Interviewer: What surface does this nanobody cover?

Designer: It covers a patch on the IIA component of a glucose-subfamily phosphotransferase system from Bacillota, where hydrophobic strand residues lie beside short stretches of helix and loops rich in aspartate. The structures and binding effects described here may be plausible, but all are predictions, not measurements.

Interviewer: The target sequence is: MIKIFKSLKNNQKNTNNVYAVVNGVSFNLEYVDDNVFSKKVMGEGVAIVPTSSEVCAPCAGVLTTLFPTGHAFGITRDDGVEILVHIGLDTVNLKGKGFTILKKKNQKVGAGEKIIKLDLNYLRNENIDYTIMIVFLDTKGKTLKLEKYGKVTAGKSIITVM

The starting nanobody is: QVQLQESGGGLVQPGGSLRLSCAASGGLFNINAMSWVRQAPGEGREWVSSIYLPVDLTFYADSVKGRFTIARDNVKNTLYLLMDSLKSDDTAVYYCAKRARDPGGIPYHHWGQGTQVTVSS

Modelled complex:
Amino acid sequence: MIKIFKSLKNNQKNTNNVYAVVNGVSFNLEYVDDNVFSKKVMGEGVAIVPTSSEVCAPCAGVLTTLFPTGHAFGITRDDGVEILVHIGLDTVNLKGKGFTILKKKNQKVGAGEKIIKLDLNYLRNENIDYTIMIVFLDTKGKTLKLEKYGKVTAGKSIITVM
Amino acid sequence: QVQLQESGGGLVQPGGSLRLSCAASGGLFNINAMSWVRQAPGEGREWVSSIYLPVDLTFYADSVKGRFTIARDNVKNTLYLLMDSLKSDDTAVYYCAKRARDPGGIPYHHWGQGTQVTVSS
Repeated sequence: MIKIFKSLKNNQKNTNNVYAVVNGVSFNLEYVDDNVFSKKVMGEGVAIVPTSSEVCAPCAGVLTTLFPTGHAFGITRDDGVEILVHIGLDTVNLKGKGFTILKKKNQKVGAGEKIIKLDLNYLRNENIDYTIMIVFLDTKGKTLKLEKYGKVTAGKSIITVM
Repeated sequence: QVQLQESGGGLVQPGGSLRLSCAASGGLFNINAMSWVRQAPGEGREWVSSIYLPVDLTFYADSVKGRFTIARDNVKNTLYLLMDSLKSDDTAVYYCAKRARDPGGIPYHHWGQGTQVTVSS
């Protein structure tokens, strides 16, 4: 019998689960202070207020989008599902300050792999709302099941099954 | 249009306590992060504390941790800063702040007029 728990080491892990990208507290996207997210213009999603500074991949896939500012990235799963991770509100205007990019565009990643590191002290001093939005841009017709909101752990807590 | 009005400042002795209030109007209180920021004479603004209102998650600067408490009353749309064990270094104008958007959708920091806190013997 071989028992392997490799959530951070296995980028081939079960693709149905979508994980929290940061330690924090998750809540309904409708409460985000930005109508593009709160009215779900780009799709259904989950919001997380982070308590940790490393933003990880929510699932295995390819980093098909990686903004050079580091404020957002997109992962495309092998089944074609597209997930956007947007870090903070209006954070493109920081022009990369407060974000450190740890991966390259088009790189293959597994769930829980670290993608962006935040400077939370800088963001706080700039009075930035650093709420993170996970948005399902293209579900490929799959049924999306949101898990209950609350305390989450990066790479371990399931936020969505699809 | 969001409006913020701070109050509750004053003169206090070292070791004393104050409660600052920030009345908010003209916006959805429950969907915002809000902050307290202070500015001493001749210095830049210093972040003090934030609350993320959807989840009541609070954060504090190291200089005030354990002495200050941020809190809110959603019914009154009021943000509080409870300040205990005050030190002379806490002397500053205290502002509440949030991000807001102008009619064109452009984000900006929105500040109140501030309330003076003076800690001296």

How do they meet?

Designer: Numbering runs sequentially along each chain, without an antibody scheme. The binder's CDR2 loop covers target Val25, Phe27, Val49 and Tyr130. CDR1 meets target Tyr31 and Asn127, CDR3 reaches target Asp34 and Asp90, and framework Trp47 rests against target Arg124 and Asn125. Each variant is compared with the baseline, the best design so far.

Interviewer: What happens with Leu57Glu and Ile106Lys?

Designer: Leu57 in CDR2 lies against target Val49 and Thr51, while Ile106 in CDR3 has no lasting contact. The pair is disfavored by the calculation. Glu57 shifts to target Val25, Lys106 finds no partner, and binder Tyr52 and Val55 lose some packing. A charge may suit this hydrophobic patch poorly, though the mutations aren't separated.

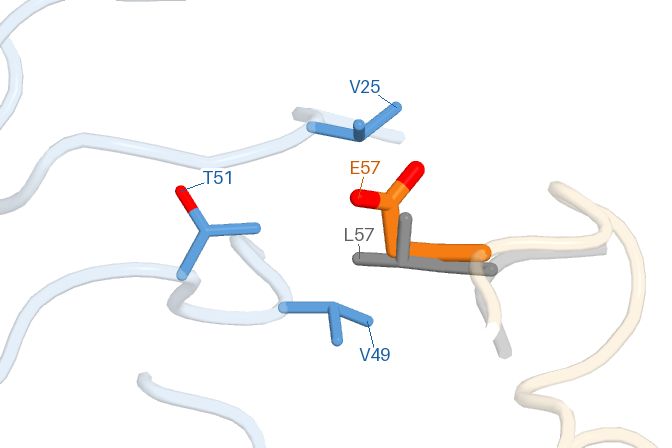
Leu57Glu near target Val25, Val49 and Thr51, with the old side chain gray, the new one orange and target residues blue. The close-ups each come from a single predicted structure, whose polar contacts are dashed; the text follows the consensus of the predictions, so the two can differ.

Interviewer: And Ala33His with Tyr52Val?

Designer: Ala33 in CDR1 grazes target Asp129. Tyr52 in CDR2 fits against target Val49, Asp129 and Tyr130, and hydrogen-bonds to the backbone of Ile128 and Tyr130. The calculation disfavors this variant. No reliable binding arrangement emerges. Valine cannot reproduce tyrosine's reach or hydrogen bonds, but the histidine could also contribute.

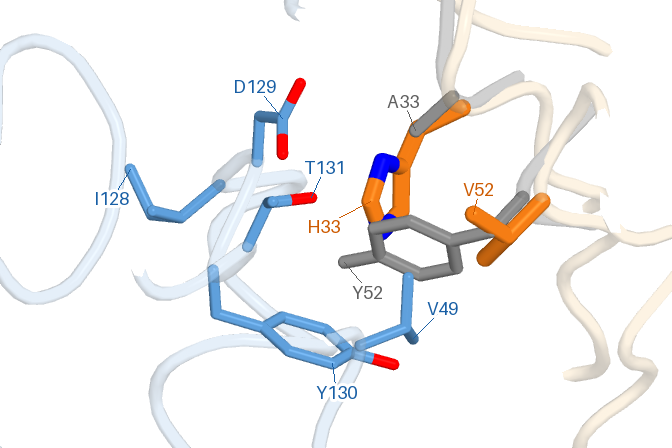
Tyr52Val and Ala33His, with target Val49, Ile128, Asp129 and Tyr130.

Interviewer: What about Ile31Val and Asn32Ser?

Designer: In CDR1, Ile31 leans on target Tyr31, and Asn32 just reaches target Asp33. This variant is favored by the calculation and becomes the baseline. Ser32 settles against target Asp33, Val31 only brushes target Tyr31 and Asp33, and binder Arg101 gains packing with target Asp34. Smaller side chains may let the loop seat better, but neither mutation can be credited alone.

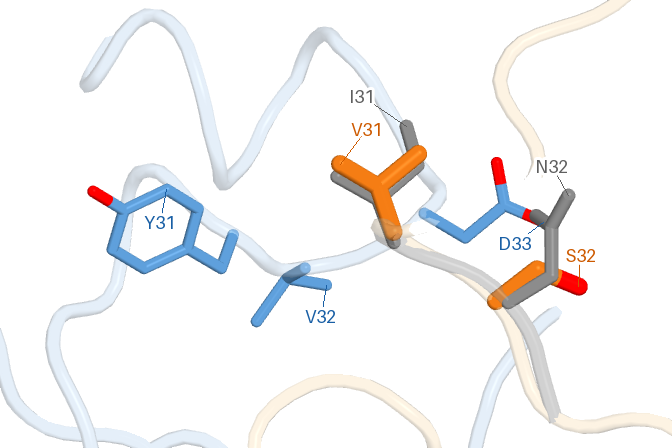
Asn32Ser and Ile31Val, with target Tyr31, Val32 and Asp33.

Interviewer: How does Ser32Asn with Pro107Ser fare?

Designer: Ser32 contacts target Asp33, and Pro107 in CDR3 contacts target Asp90. The calculation has no real preference, so the baseline stays. Asn32 hydrogen-bonds to target Asp129, Thr131 and the Asp33 backbone, and Ser107 to target Asp90. These new bonds may only repay the cost of taking polar groups out of water.

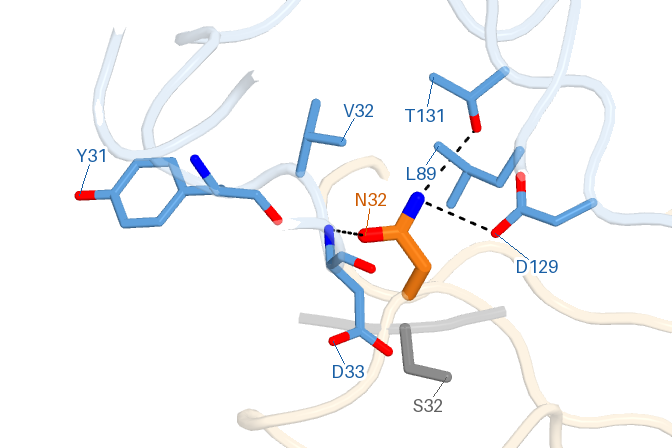
Ser32Asn, with target Val32, Asp33, Asp129 and Thr131.

Interviewer: What do Val31Trp and Tyr52Thr do?

Designer: Val31 lightly touches target Tyr31 and Asp33, while Tyr52 spans target Val49 and the loop from Ile128 to Tyr130. The combination is strongly disfavored. Trp31 lies against target Tyr31 and binder Asn30 reaches target Asp33, but Thr52 keeps only target Val49. Losing the tyrosine's hold on the loop probably outweighs those gains.

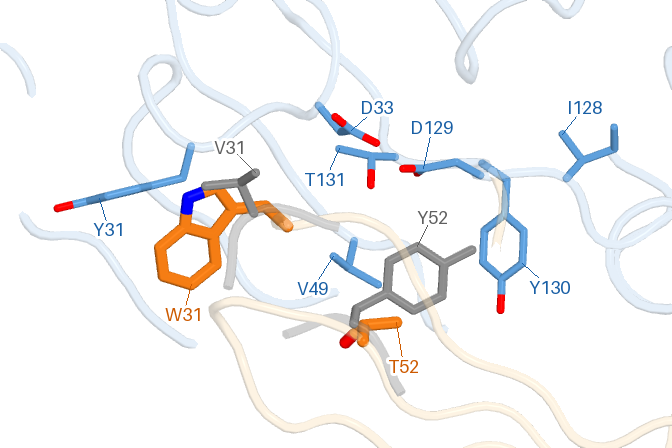
Tyr52Thr and Val31Trp, with target Tyr31, Asp33, Val49 and Tyr130.

Interviewer: And Phe59Trp alone?

Designer: Phe59 in CDR2 sits among target Val49, Thr51 and Arg124. The mutation is heavily disfavored by the calculation, and the nanobody can no longer be placed with confidence. Both residues are aromatic, so the likely problem is that tryptophan's larger ring system doesn't fit.

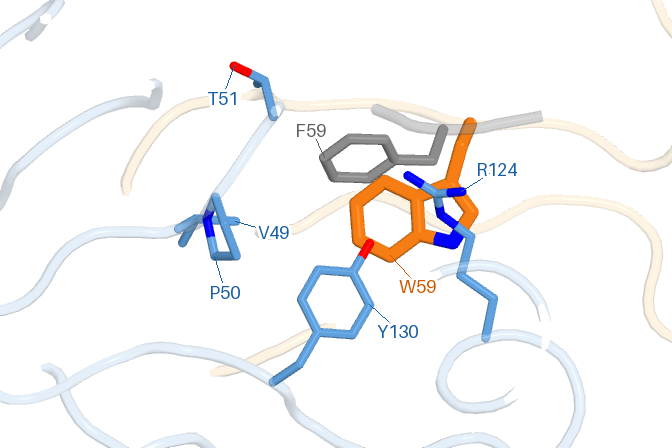
Phe59Trp, with target Val49, Thr51 and Arg124.

Interviewer: What comes of Pro107Lys?

Designer: Pro107 rests against target Asp90. The calculation disfavors lysine here. Despite its complementary charge, it forms no stable target contact, although binder Arg99 gains packing with target Leu89. A long, flexible side chain may simply stay in solvent, giving up the contact that proline makes.

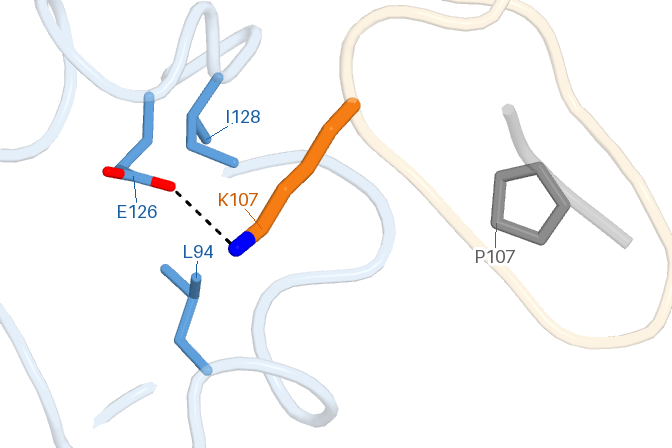
Pro107Lys, with the old binder laid onto the new pose, and target Leu94, Glu126 and Ile128.

Interviewer: What about Ser32Gly?

Designer: Ser32 lies against target Asp33. Glycine is strongly disfavored, leaving no dependable model of the complex. Since serine and asparagine both appear acceptable here, removing the side chain altogether may cost that contact and make CDR1 too flexible.

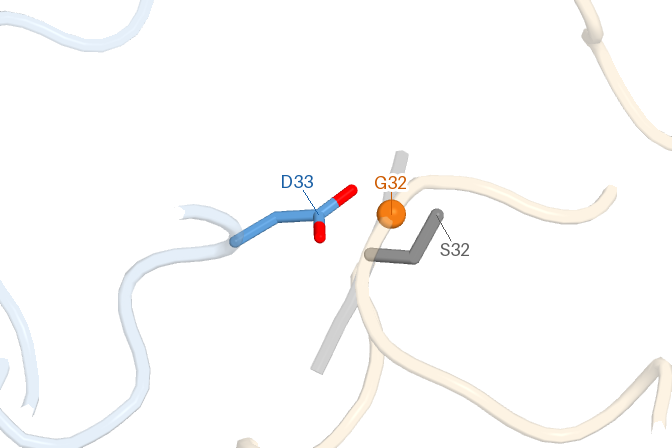
Ser32Gly, with target Asp33.

Interviewer: How about Leu57Glu with Arg101Leu?

Designer: In this baseline, Leu57 touches target Val49. Arg101 in CDR3 forms salt bridges with target Asp34 and Asp90 and hydrogen-bonds to the target's Asp33 backbone. The calculation strongly disfavors the pair, and the binding geometry is uncertain. Leucine cannot pair with acidic groups, which plausibly adds to any penalty from Glu57.

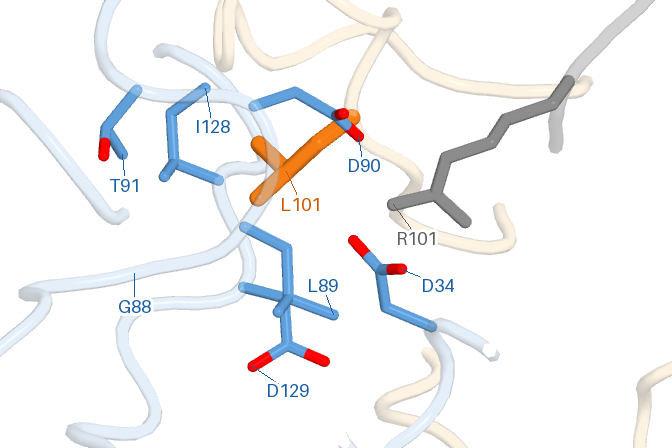
Arg101Leu, with the variant laid onto the earlier design's pose, and target Asp34 and Asp90.

Interviewer: What does Ala33Lys do?

Designer: Ala33 makes only glancing contact with target Asp129. Lysine is favored by the calculation and joins the baseline. It extends along target Ile128 and Asp129 and hydrogen-bonds to the side chain and backbone of target Asn127, while binder Phe59 loses target Thr51. This mutation stands alone, so the gain is its own, probably because lysine reaches partners that alanine cannot.

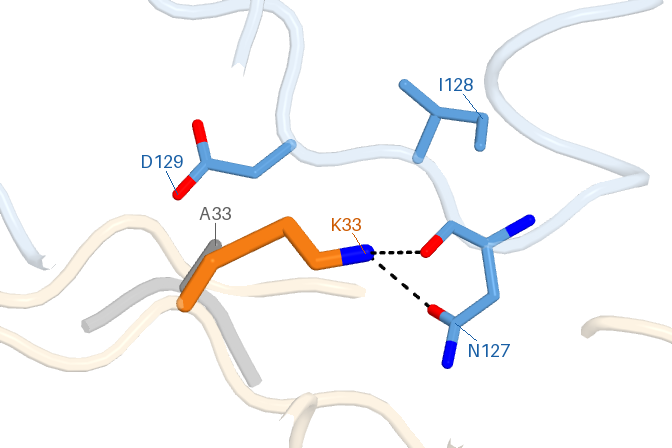
Ala33Lys, with target Asn127, Ile128 and Asp129.

Interviewer: And Tyr52Leu?

Designer: Tyr52 still contacts target Val49, Asp129 and Tyr130 and bonds to the target's loop backbone. Leucine is sharply disfavored, with no trustworthy placement of the binder. This isolates the tyrosine's importance. Hydrophobic bulk seems insufficient without the ring and its hydrogen-bonding hydroxyl.

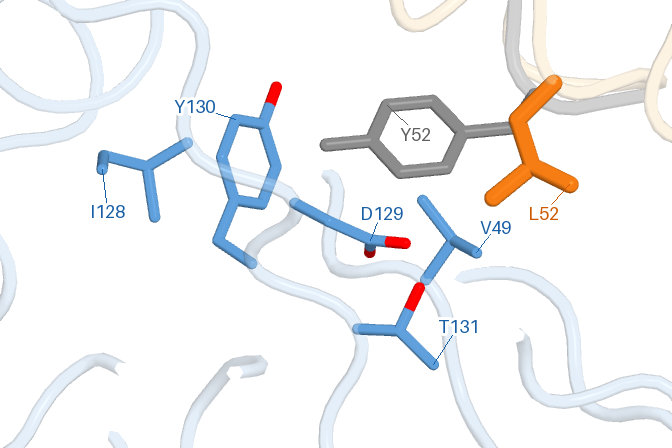
Tyr52Leu, with target Val49, Ile128, Asp129 and Tyr130.

Interviewer: What happens with Arg101Lys and His109Glu?

Designer: Arg101 pairs with target Asp34 and Asp90. His109, also in CDR3, touches target Asn127 and hydrogen-bonds to the backbone of target Glu126. The calculation favors this variant, and both mutations are carried forward. Lys101 keeps the salt bridge to target Asp34, Glu109 hydrogen-bonds to target Asn127, and binder Trp47 now touches that asparagine too, though Lys33 loses target Ile128. Better engagement of the asparagine may explain the gain, but each mutation's share is unknown.

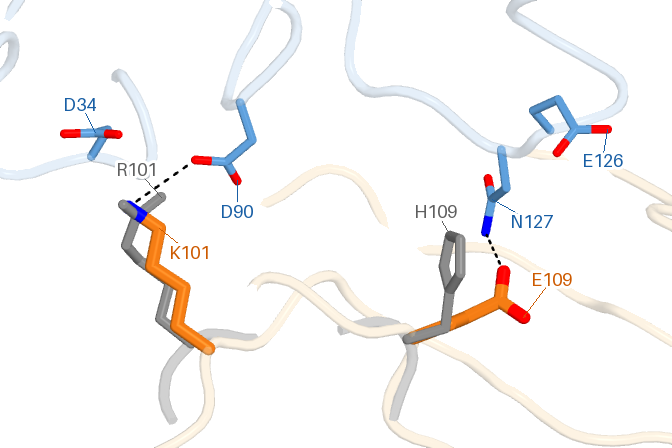
Arg101Lys and His109Glu, with target Asp34, Asp90, Glu126 and Asn127.

Interviewer: How does Lys98Arg fare?

Designer: Lys98 in CDR3 forms a salt bridge with target Asp33. Arginine is neither favored nor disfavored, so lysine stays. The same bridge forms, suggesting that positive charge matters more here than the shape of the group carrying it.

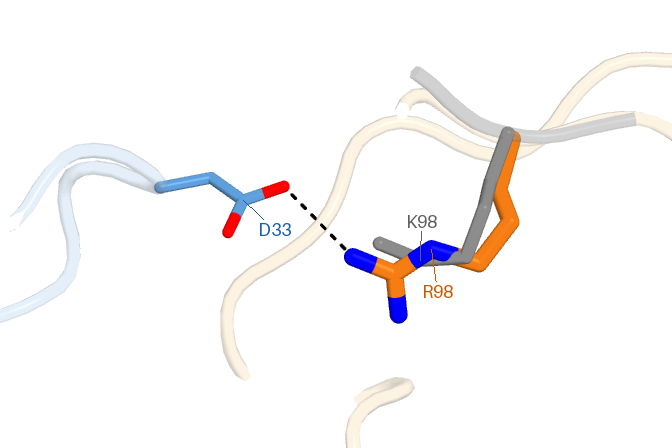
Lys98Arg, with target Asp33.

Interviewer: What about Val55Ile and Leu57Tyr?

Designer: Val55 in CDR2 covers target Val25, Phe27 and Val49, and Leu57 covers target Val49 and Thr51. The pair is strongly disfavored by the calculation. Ile55 keeps its partners, while Tyr57 trades target Val49 for Val25. Some contacts appear elsewhere, but binder Pro54 loses target Phe27, and Tyr52 loses its bond to target Ile128. The added bulk may push CDR2 out of position.

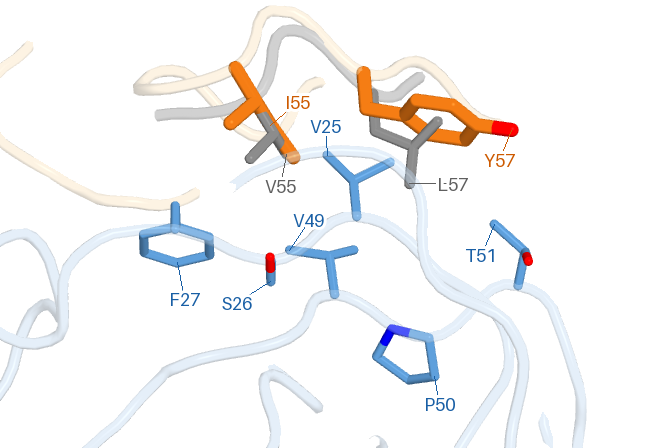
Val55Ile and Leu57Tyr, with target Val25, Phe27, Val49 and Thr51.

Interviewer: And Lys33Glu with Pro107Asn?

Designer: Lys33 hydrogen-bonds to target Asn127 and lies against target Asp129, while Pro107 meets target Asp90. The calculation heavily disfavors this variant and yields no convincing complex. Glutamate would remove a hydrogen-bond donor and put negative charge beside an aspartate. That is a likely cause, although Asn107 may share responsibility.

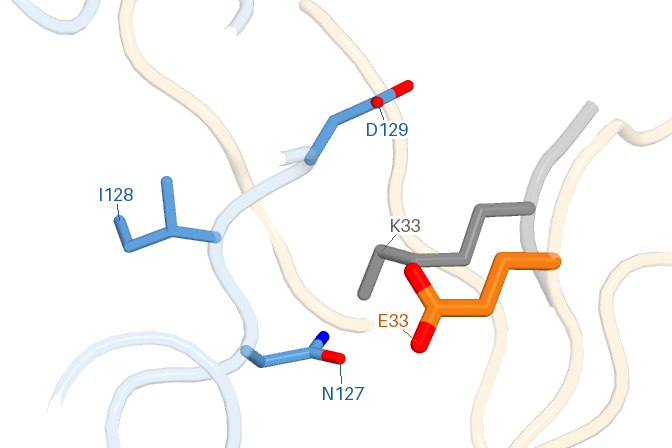
Lys33Glu, with target Asn127, Ile128 and Asp129.

Interviewer: What comes of Leu57Ile with Pro107Glu?

Designer: Leu57 touches target Val49 and Thr51, and Pro107 touches target Asp90. Together the mutations are strongly disfavored. Ile57 exchanges target Thr51 for Val25, and Glu107 sits close to the like-charged Asp90. Binder Val55 loses target Val49, and Lys98 loses its salt bridge. Charge repulsion is a reasonable explanation, but isoleucine's different branching could matter too.

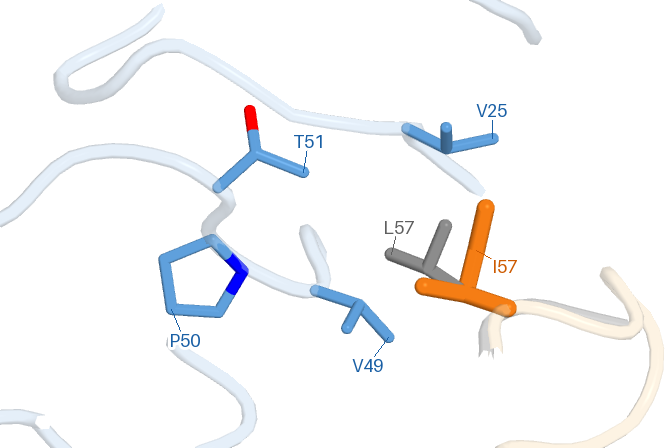
Leu57Ile, with target Val25, Val49 and Thr51.

Interviewer: How about Leu57Gln and Ala97Val?

Designer: Leu57 again rests on target Val49 and Thr51, and Ala97, at the start of CDR3, skims target Asn127. The calculation rates this about level with the baseline, which is kept. Gln57 retains target Val49, and Val97 remains marginal. Position 57 apparently can accept a neutral polar side chain, at least in this pairing.

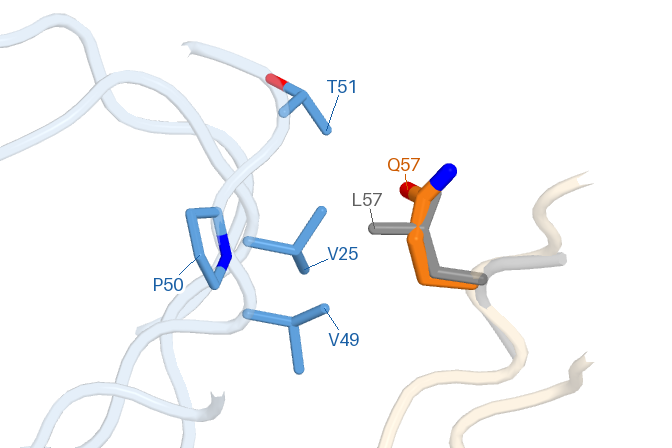
Leu57Gln, with target Val25, Val49 and Thr51.

Interviewer: What does Lys33Pro do?

Designer: Lys33 bonds to target Asn127 and contacts target Asp129. Proline is strongly disfavored by the calculation. It keeps the aspartate contact but loses the hydrogen bonds, and binder Trp47, Val55 and Lys98 lose target Asn127, Val49 and Asp33 respectively. Such scattered losses suggest that proline also alters how the binder sits.

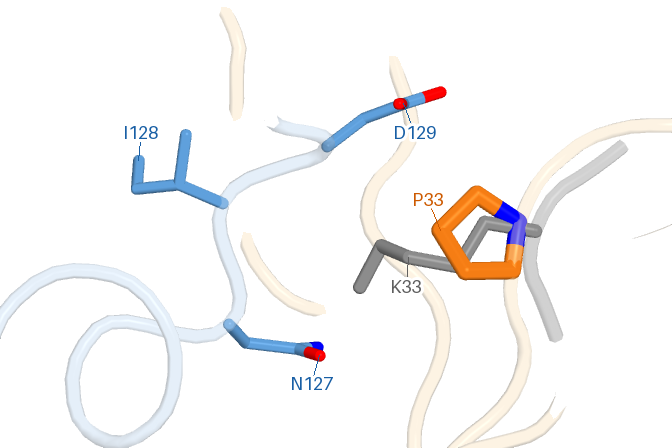
Lys33Pro, with target Asn127, Ile128 and Asp129.

Interviewer: Which design comes out best overall?

Designer: The one carrying Ile31Val, Asn32Ser, Ala33Lys, Arg101Lys and His109Glu, which the calculation strongly favors over the start. Its sequence is: QVQLQESGGGLVQPGGSLRLSCAASGGLFNVSKMSWVRQAPGEGREWVSSIYLPVDLTFYADSVKGRFTIARDNVKNTLYLLMDSLKSDDTAVYYCAKRAKDPGGIPYEHWGQGTQVTVSS

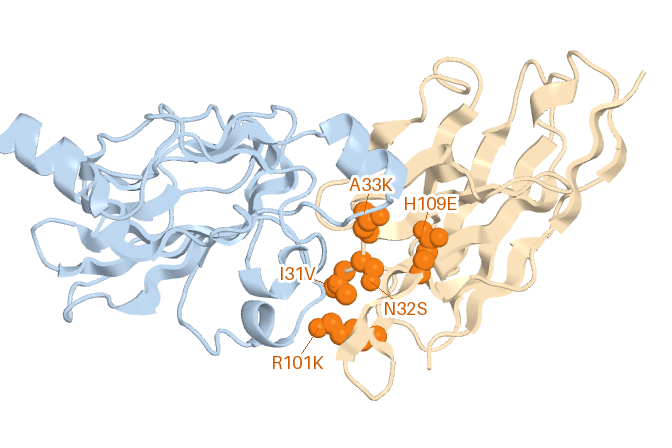
The whole final complex, with the target pale blue, the binder pale orange and side chains that differ from the start as orange spheres.

Interviewer: So what does this target want from a binder?

Designer: The final interface is confidently modelled, and the predictions favor three features. One is a closely fitted CDR2, with Tyr52 bonding to the backbone of target Ile128 and Tyr130, and Pro54, Val55, Leu57 and Phe59 covering the hydrophobic strands.

Another is a polar network around target Asn127, supplied by binder Lys33, Ser35, Ser50 and Glu109, with Trp47 alongside. Lys33 has the clearest individual support.

The third is positive charge facing the acidic loops. Binder Lys98 pairs with target Asp33, Arg99 with target Asp34 and Asp90, and Lys101 with target Asp34. Nearby in CDR1, the compact pair Val31 and Ser32 is preferred to the starting pair.

The predictions argue against replacing Tyr52, and against tryptophan at binder position 59, glycine at 32, proline at 33 and lysine at 107. Less certainly, because the evidence comes from paired mutations, they discourage extra bulk at 55 and 57, losing the charge at 101, and glutamate at 33, 57 or 107.